Side-chain replacements in a minibinder against a PilZ domain-containing protein

The site on this PilZ domain-containing protein posed the problem of covering a long, oily stretch of helical surface while also satisfying the polar groups set into it. Leucines, isoleucines and phenylalanines lay alongside asparagines and a threonine, whose hydrogen bonds to water would need substitutes once buried, and charged residues stood at the margins. The starting design was a 63-residue minibinder that met this surface with two helices. All structures and binding effects described here were computed, and none was measured.

Target sequence: MESSQHHLVDDNTERRVMSRIDAVLRINYQVIPDDVALNDPYDSHFVLPRYFLLLAELDQFDHAFRYELEQLNEKDQQIARILSLFNQKLNLITGSFYDNIVQSLLPVPEQVNFSENGLSFFSTQDLNEGTYIHITLSHPENFFHIAATAQVAYSTAEEHGKFRIGAYFITINPQDRAKLADSIQLSDNNQS

Starting binder sequence: SPQEEAEEAYIRLSYAQMRLSTASLRWGKKGLKDPESREEFLRAYREWIEAVERAQEARERAQ

Predicted structure:
Amino acid sequence: MESSQHHLVDDNTERRVMSRIDAVLRINYQVIPDDVALNDPYDSHFVLPRYFLLLAELDQFDHAFRYELEQLNEKDQQIARILSLFNQKLNLITGSFYDNIVQSLLPVPEQVNFSENGLSFFSTQDLNEGTYIHITLSHPENFFHIAATAQVAYSTAEEHGKFRIGAYFITINPQDRAKLADSIQLSDNNQS
Amino acid sequence: SPQEEAEEAYIRLSYAQMRLSTASLRWGKKGLKDPESREEFLRAYREWIEAVERAQEARERAQ
Repeated sequence: MESSQHHLVDDNTERRVMSRIDAVLRINYQVIPDDVALNDPYDSHFVLPRYFLLLAELDQFDHAFRYELEQLNEKDQQIARILSLFNQKLNLITGSFYDNIVQSLLPVPEQVNFSENGLSFFSTQDLNEGTYIHITLSHPENFFHIAATAQVAYSTAEEHGKFRIGAYFITINPQDRAKLADSIQLSDNNQS
Repeated sequence: SPQEEAEEAYIRLSYAQMRLSTASLRWGKKGLKDPESREEFLRAYREWIEAVERAQEARERAQ
């Protein structure tokens, strides 16, 4: 019989646990040994999907390029504007190849529930409590991407031979944790 | 497979575009008079054109 003893958790703790959102994301995970669970999730010990690596590099490049354009704009607005338009045209051309060729090769986005501290997702594998996993999440339509190591907290059988896996993050860098927090904040703002 | 070739071509195009964008920024900062940044831009542009052509061919093969 399931106990209702959890009702004794204070309100602030429950609000932090309940600060979670659902999103449709590309998820990839793999079981890892415990001795690498504290490693940097971008470490060479982990095999990151090629599409995830490309998204991460494109995001870093876009951020750096925009910063440099802003600096140039303070000195020569005309050249900065021309370069911005040129870069936009390049992005349109490259984007047409992504949309038409590559998007169909990527994992189908699925519903993922997450907070700053953990996630749940569906899998065809039953993962035992305490199992360590490496996870990548990416958004199908933007540069959102995070990598983390996590430990399985529960696995619950669901319909169609699937399991709902819940896990808490063990290692996630601060930049990626902030992306999760920003996504949760944006969802709360849209719901209010 | 043709689909794997298309993925590879898109990845190569993406990197060629980042190099071209970087070269354009360097040329814009140095100005039209600077021969080194001009040559860097032209080289990056030719490589980007080649990458676009490969991506177009891969897209046709994957359809």

Each step made one or more replacements in the binder, always beginning from the best design so far, and the result was compared with that design.

The first step was Y10V/Y15R/M18L/A55V. On the binder's first helix, Y10 had spread over target L54, T94, F97, Y98 and V102, Y15 had touched L54 and hydrogen-bonded to E57, and M18 had rested against L58 and F61. A55, on the second helix, had met target F97. The variant was a far poorer predicted binder and was set aside. V10 reached only target Y98 and I101, while R15 formed a salt bridge with E57, L18 kept the methionine's partners and added E57, and V55 touched F97 and I101. Binder R59 also lost F97. Valine may have been too small for the pocket at position 10, although no replacement could be singled out.

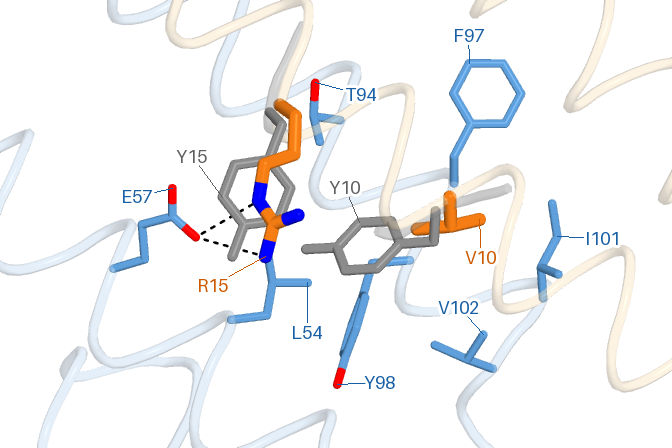
Y10V and Y15R near target L54, E57, F97, Y98 and I101, with old side chains in gray, new ones in orange and target residues in blue. Only one of the repeated predictions is pictured each time, with dashes for its possible hydrogen bonds; a bond that most other predictions lack is treated as absent in the text.

Next came L13S/M18V/G28W/K29R, all on the first helix. L13 had lain against target T94 and F97, M18 against L58 and F61, G28 had grazed I79, and K29 had paired with E68. Together these made a much poorer predicted binder, which was dropped. No reliable complex emerged, so there were no new contacts to read. Shrinking two hydrophobic side chains could have left gaps, and tryptophan might not have fitted where glycine had been.

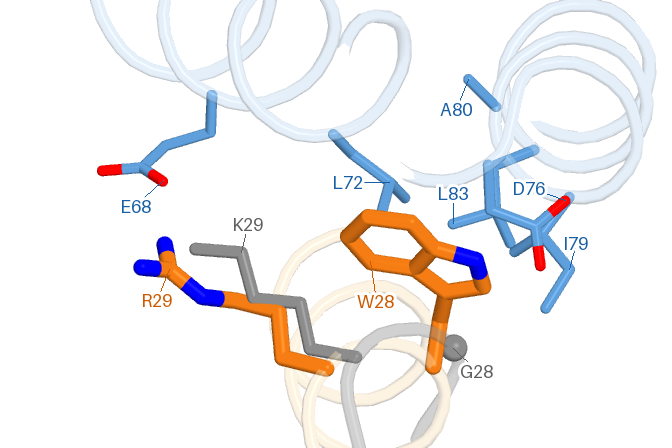
G28W and K29R laid onto the earlier design's pose, near target E68, L72, I79 and L83.

Q56E changed a second-helix glutamine that touched target F97. The result was about equally good as a predicted binder, and Q56 stayed. Glutamate kept the same contact, suggesting that the similarly shaped side chain served just as well and that its charge mattered little.

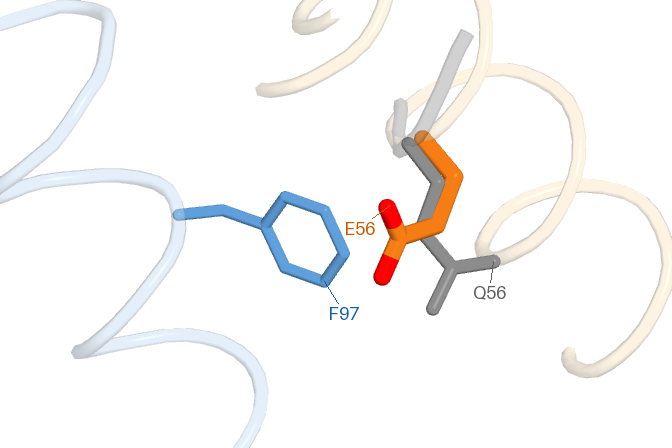
Q56E beside target F97.

L13I/Q17V/F41I/R59E involved both helices. L13 had contacted target T94 and F97, and Q17 had leaned on L90 while hydrogen-bonding to N91 and T94. F41 had met target F86, and R59 had met F97 and I101. A far poorer predicted binder resulted, and none of it was kept. The variant could not be placed on the target with any certainty. Valine cannot make the side-chain hydrogen bonds of Q17, which was one plausible cause among several.

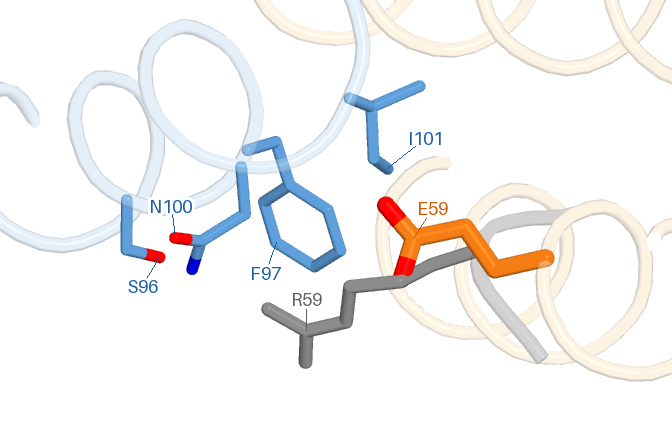
R59E laid onto the earlier design's pose, near target S96, F97, N100 and I101.

The following step was Y10W/L13A/K29R/A55L. Y10 had filled the pocket around target L54 and Y98, L13 and A55 had both touched F97, and K29 had formed the salt bridge to E68. This was neither a better nor a poorer predicted binder to any clear degree, so the starting design remained. W10 contacted target L54, Y98, V102 and L106, and R29 preserved the salt bridge, while A13 and L55 had no consistent partners. The pocket seemed able to hold a larger ring, though gains and losses may have cancelled.

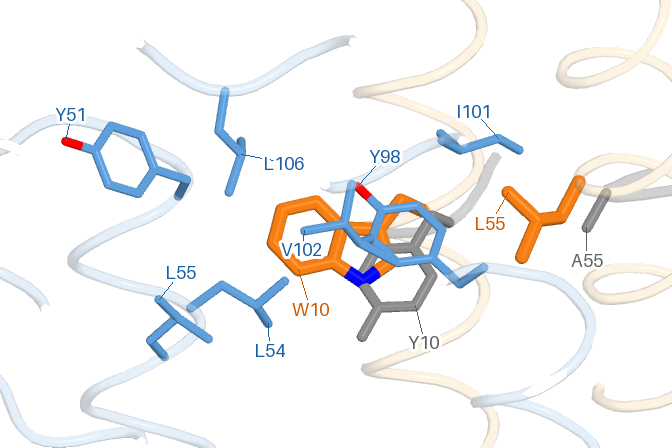
Y10W and A55L near target Y51, L54, Y98, I101, V102 and L106.

Y10R/I11L altered the same pocket tyrosine and its neighbor I11, which had rested against target R50. The pair gave a much poorer predicted binder and was discarded. Its position on the target was left unresolved. Arginine would have brought a charge into largely nonpolar surroundings, a likelier cause than the exchange of isoleucine for leucine, but the two were not separated.

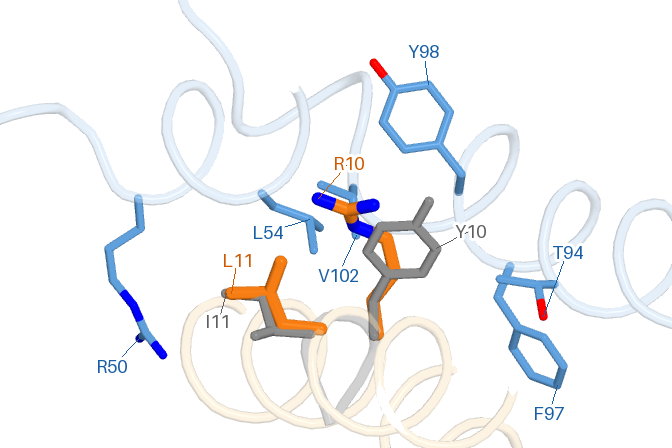
Y10R and I11L laid onto the earlier design's pose, near target R50, L54, F97, Y98 and V102.

A6N/L20V changed two first-helix positions, where A6 had touched target I101 and L20 had touched F86 and L90. The variant was a better predicted binder and became the best design so far. N6 and V20 kept the same partners, and the differences appeared elsewhere. Binder E7 reached target L105, S24 hydrogen-bonded to N87, Y10 gave up T94 and V102 and gained I101, and I11 left R50. The helix may have settled a little differently, but neither replacement could take the credit alone.

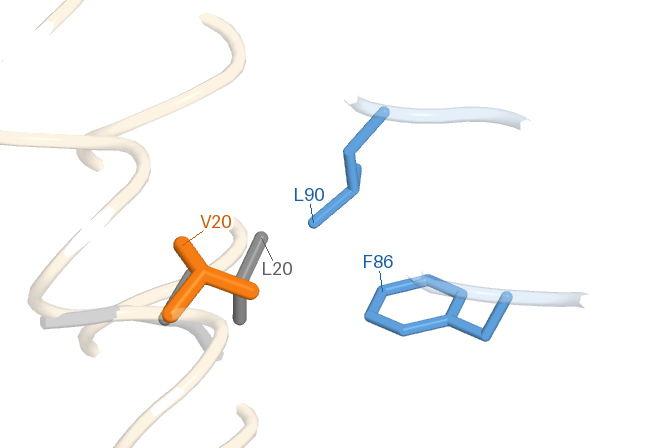
L20V beside target F86 and L90.

On that new background, Q17H replaced the glutamine that lay against target L90 and T94 and hydrogen-bonded to N91 and T94. It made a comparable predicted binder and was not adopted. Histidine, which can also donate and accept hydrogen bonds, kept both polar partners. Binder W48 gained a hydrogen bond to target T94, while S21 and S24 lost theirs to N87, so the exchange may simply have balanced out.

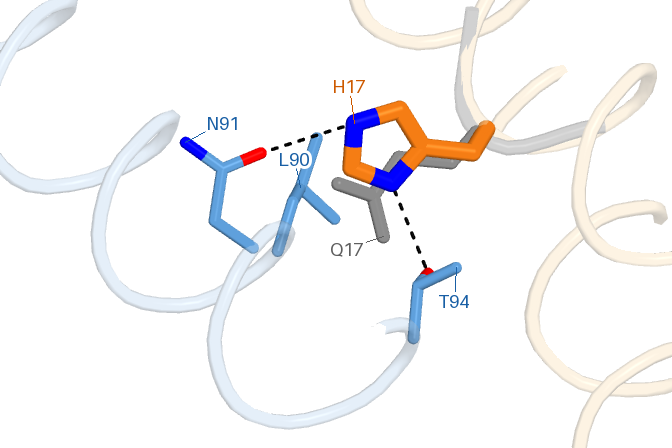
Q17H among target L90, N91 and T94.

V52L lengthened a second-helix side chain that contacted target I93 and F97. As a predicted binder the design was essentially unchanged, and valine remained. Leucine met the same residues, so the extra carbon apparently fitted without adding much.

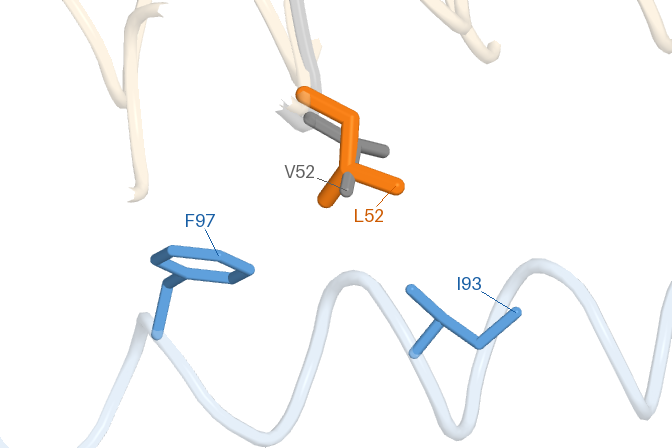
V52L beside target I93 and F97.

E7H/R59F acted at one end of the interface. E7 had touched target S104 and L105, and R59 had touched F97 and N100 while hydrogen-bonding to the backbone of S96. This too was about as good a predicted binder as the best design so far, which was retained. H7 contacted target I101 and L105 and hydrogen-bonded to S104, whereas F59 met only N100. Binder N6 lost target I101, V20 lost L90, and S24 lost its bond to N87. The new contacts may have offset those given up.

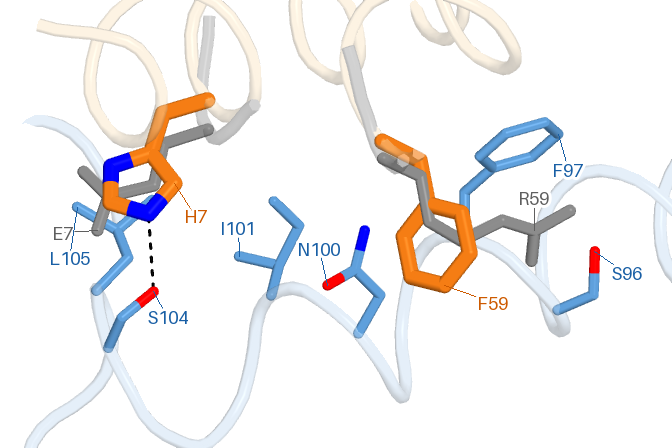
E7H and R59F near target S96, F97, N100, I101, S104 and L105.

The next step combined Y10L/Q17H/W48Y/V52L. Y10 by then lay against target F97, Y98 and I101, and Q17 still bonded to N91 and T94. On the second helix, W48 had covered target L90 and I93, and V52 had met I93 and F97. The combination yielded a better predicted binder, and all four replacements were carried forward. L10 nestled against target L54, Y98 and I101, H17 kept the hydrogen bonds and reached L58, Y48 touched L90 and hydrogen-bonded to T94, and L52 kept the valine's partners. Binder I11 gained target L54 and S14 bonded to Y98, while E7 left L105 and the serine bonds to N87 disappeared. Since Q17H and V52L had each been neutral alone, the gain probably came from Y10L, W48Y or cooperation within the set.

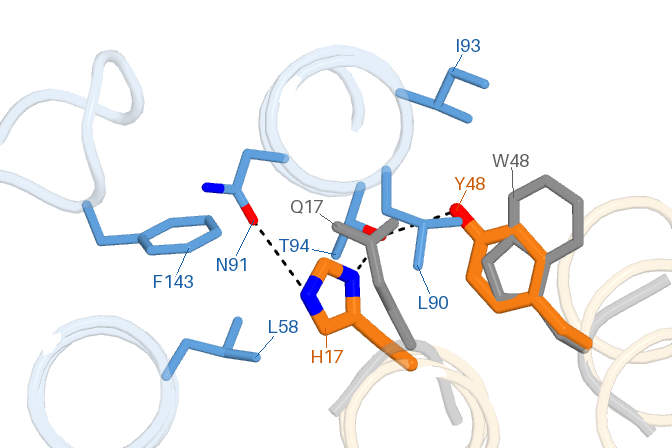
Q17H and W48Y among target L58, L90, N91, I93 and T94.

Y15R/M18Q was then tried. Y15 had touched and hydrogen-bonded to target E57, and M18 had lain across E57, L58 and F61. The variant proved a far poorer predicted binder and was rejected. No dependable model of the complex was obtained. Arginine could in principle pair with target E57, as it had in the first step, so a polar amide against L58 and F61 seemed the likelier difficulty.

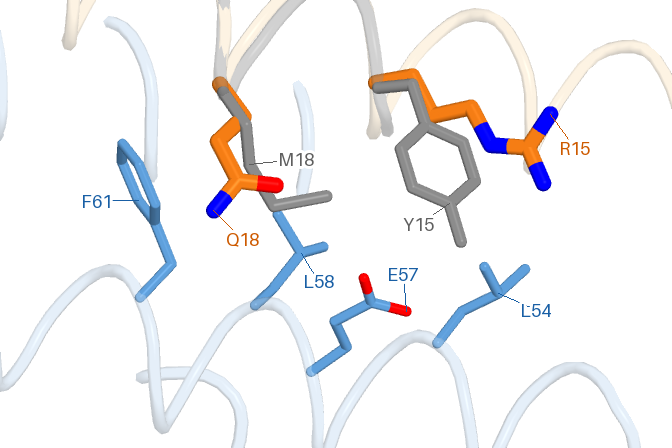
Y15R and M18Q laid onto the earlier design's pose, near target L54, E57, L58 and F61.

L13I, this time alone, changed the leucine that rested on target T94 and F97. It produced a better predicted binder, the new best design so far. I13 only brushed target T94, F97 and I101. Binder Y48 gained target I93 and a hydrogen bond to the T94 backbone, while S14 lost its bond to Y98, L25 lost F65 and L52 lost I93. The direct contacts did not explain the gain, though the differently branched side chain may have let Y48 sit more favorably. The earlier loss with L13I/Q17V/F41I/R59E therefore probably arose from the other replacements.

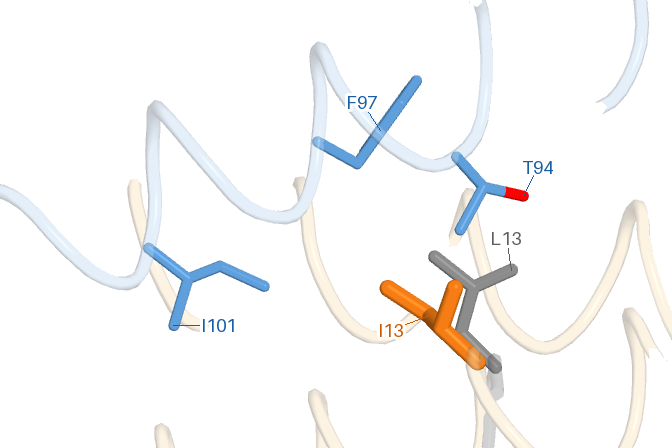
L13I near target T94, F97 and I101.

M18Q was also examined by itself, at a point when M18 contacted target E57 and F61. This one replacement made the design a much poorer predicted binder, and methionine was kept. The modelling again found no convincing way to seat the binder. Glutamine is close to methionine in length, so its polarity beside target F61 was the likely cause. It could also have accounted for the result of Y15R/M18Q, leaving the effect of Y15R unknown.

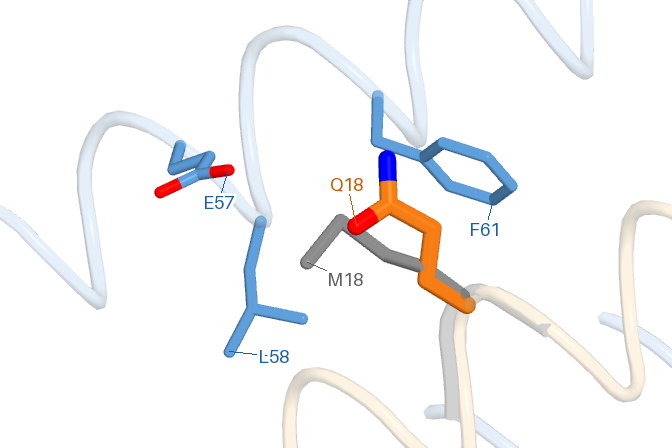
M18Q laid onto the earlier design's pose, near target E57, L58 and F61.

Q3M/L10F/I13L/Y48F followed. Q3 had touched target L105, L10 had sat among Y51, Y98, I101 and V102, and I13 had skimmed T94, F97 and I101. Y48 had covered target L90 and I93 and bonded to both the side chain and the backbone of T94. The outcome was a poorer predicted binder, which was not kept. M3 still met target L105, F10 contacted L54, F97, Y98 and I101, L13 met F97, and F48 retained only L90. Binder E7, E8 and S14 gained contacts, but N6 lost a hydrogen bond to target S104 and H17 lost L58. Removing the tyrosine hydroxyl and undoing the favorable L13I were both plausible contributors.

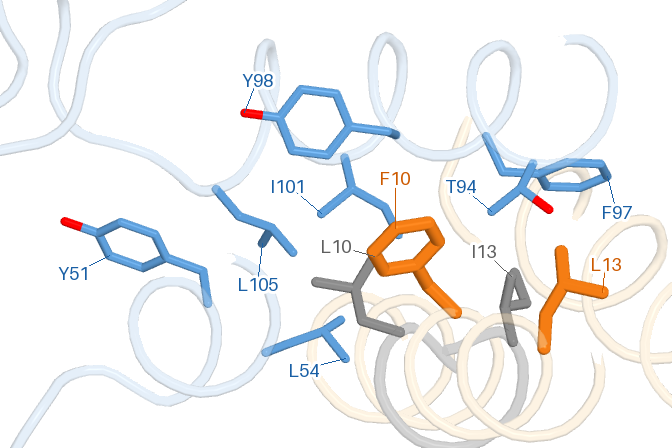
L10F and I13L near target Y51, L54, T94, F97, Y98 and I101.

L10D/F41Y changed the leucine in the pocket around target Y98 and the phenylalanine that met target F86. It was a far poorer predicted binder and was abandoned. The binder adopted a different pose, with D10 lacking any stable partner and Y41 against target N117. The cost of burying a short, charged side chain in that pocket was a likely reason, although the added hydroxyl at position 41 may have contributed.

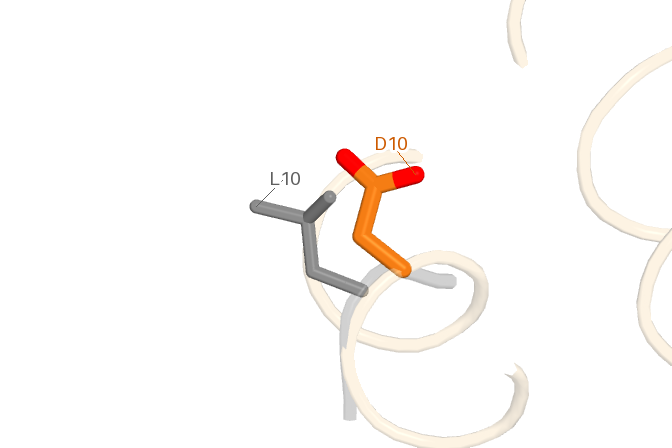
L10D shown with the old binder laid onto the new pose, with no target residue close enough to be drawn.

F41R changed only the second-helix ring that lay against target F86. What came out was a much poorer predicted binder, so F41 stayed. No trustworthy bound arrangement was found. Arginine probably could not stand in for the nonpolar contact between the two rings, and the phenylalanine may also have helped to hold the binder's own helices together.

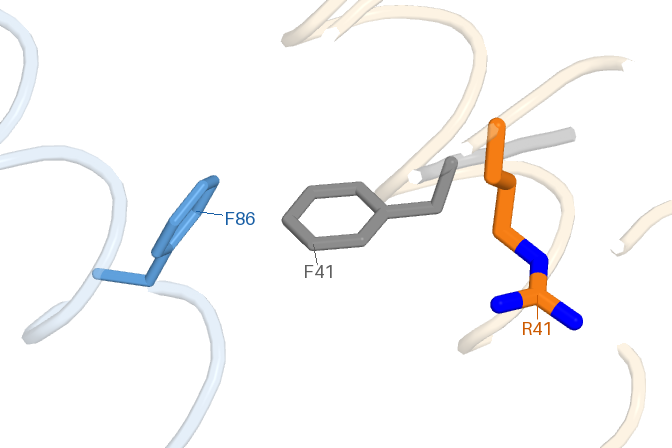
F41R beside target F86.

The best design overall thus carried A6N/Y10L/L13I/Q17H/L20V/W48Y/V52L. It was a far better predicted binder than the starting design, and its interface was modelled with confidence.

Final binder sequence: SPQEENEEALIRISYAHMRVSTASLRWGKKGLKDPESREEFLRAYREYIEALERAQEARERAQ

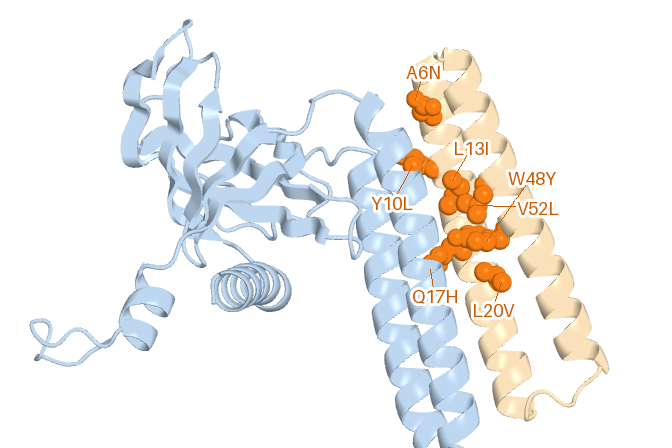
The whole final complex, with the target in pale blue, the binder in pale orange and the side chains that differ from the start as orange spheres.

Taken together, the predictions favored a binder with nonpolar side chains over the target's oily patches and hydrogen-bonding groups over its polar center. The clearest preferences were for methionine at position 18 against target F61 and phenylalanine at position 41 against target F86. Position 10 appeared to need a sizeable hydrophobic side chain near target Y98 and I101, with leucine in the best design and tyrosine or tryptophan accommodated earlier. Isoleucine was preferred to leucine at position 13. At the center, position 17 took glutamine or histidine to bond with target N91 and T94, and tyrosine at position 48 offered a ring for L90 and I93 and a hydroxyl for T94. N6 and V20 were favored as a pair. Positions 52 and 56 tolerated conservative changes, and either lysine or arginine at position 29 could pair with target E68.

What the predictions disfavored most directly was glutamine at position 18 and arginine at position 41. On the weaker evidence of combined replacements, they also argued against a charged or small side chain at position 10, and against removing the hydrogen-bonding groups at positions 17 and 48.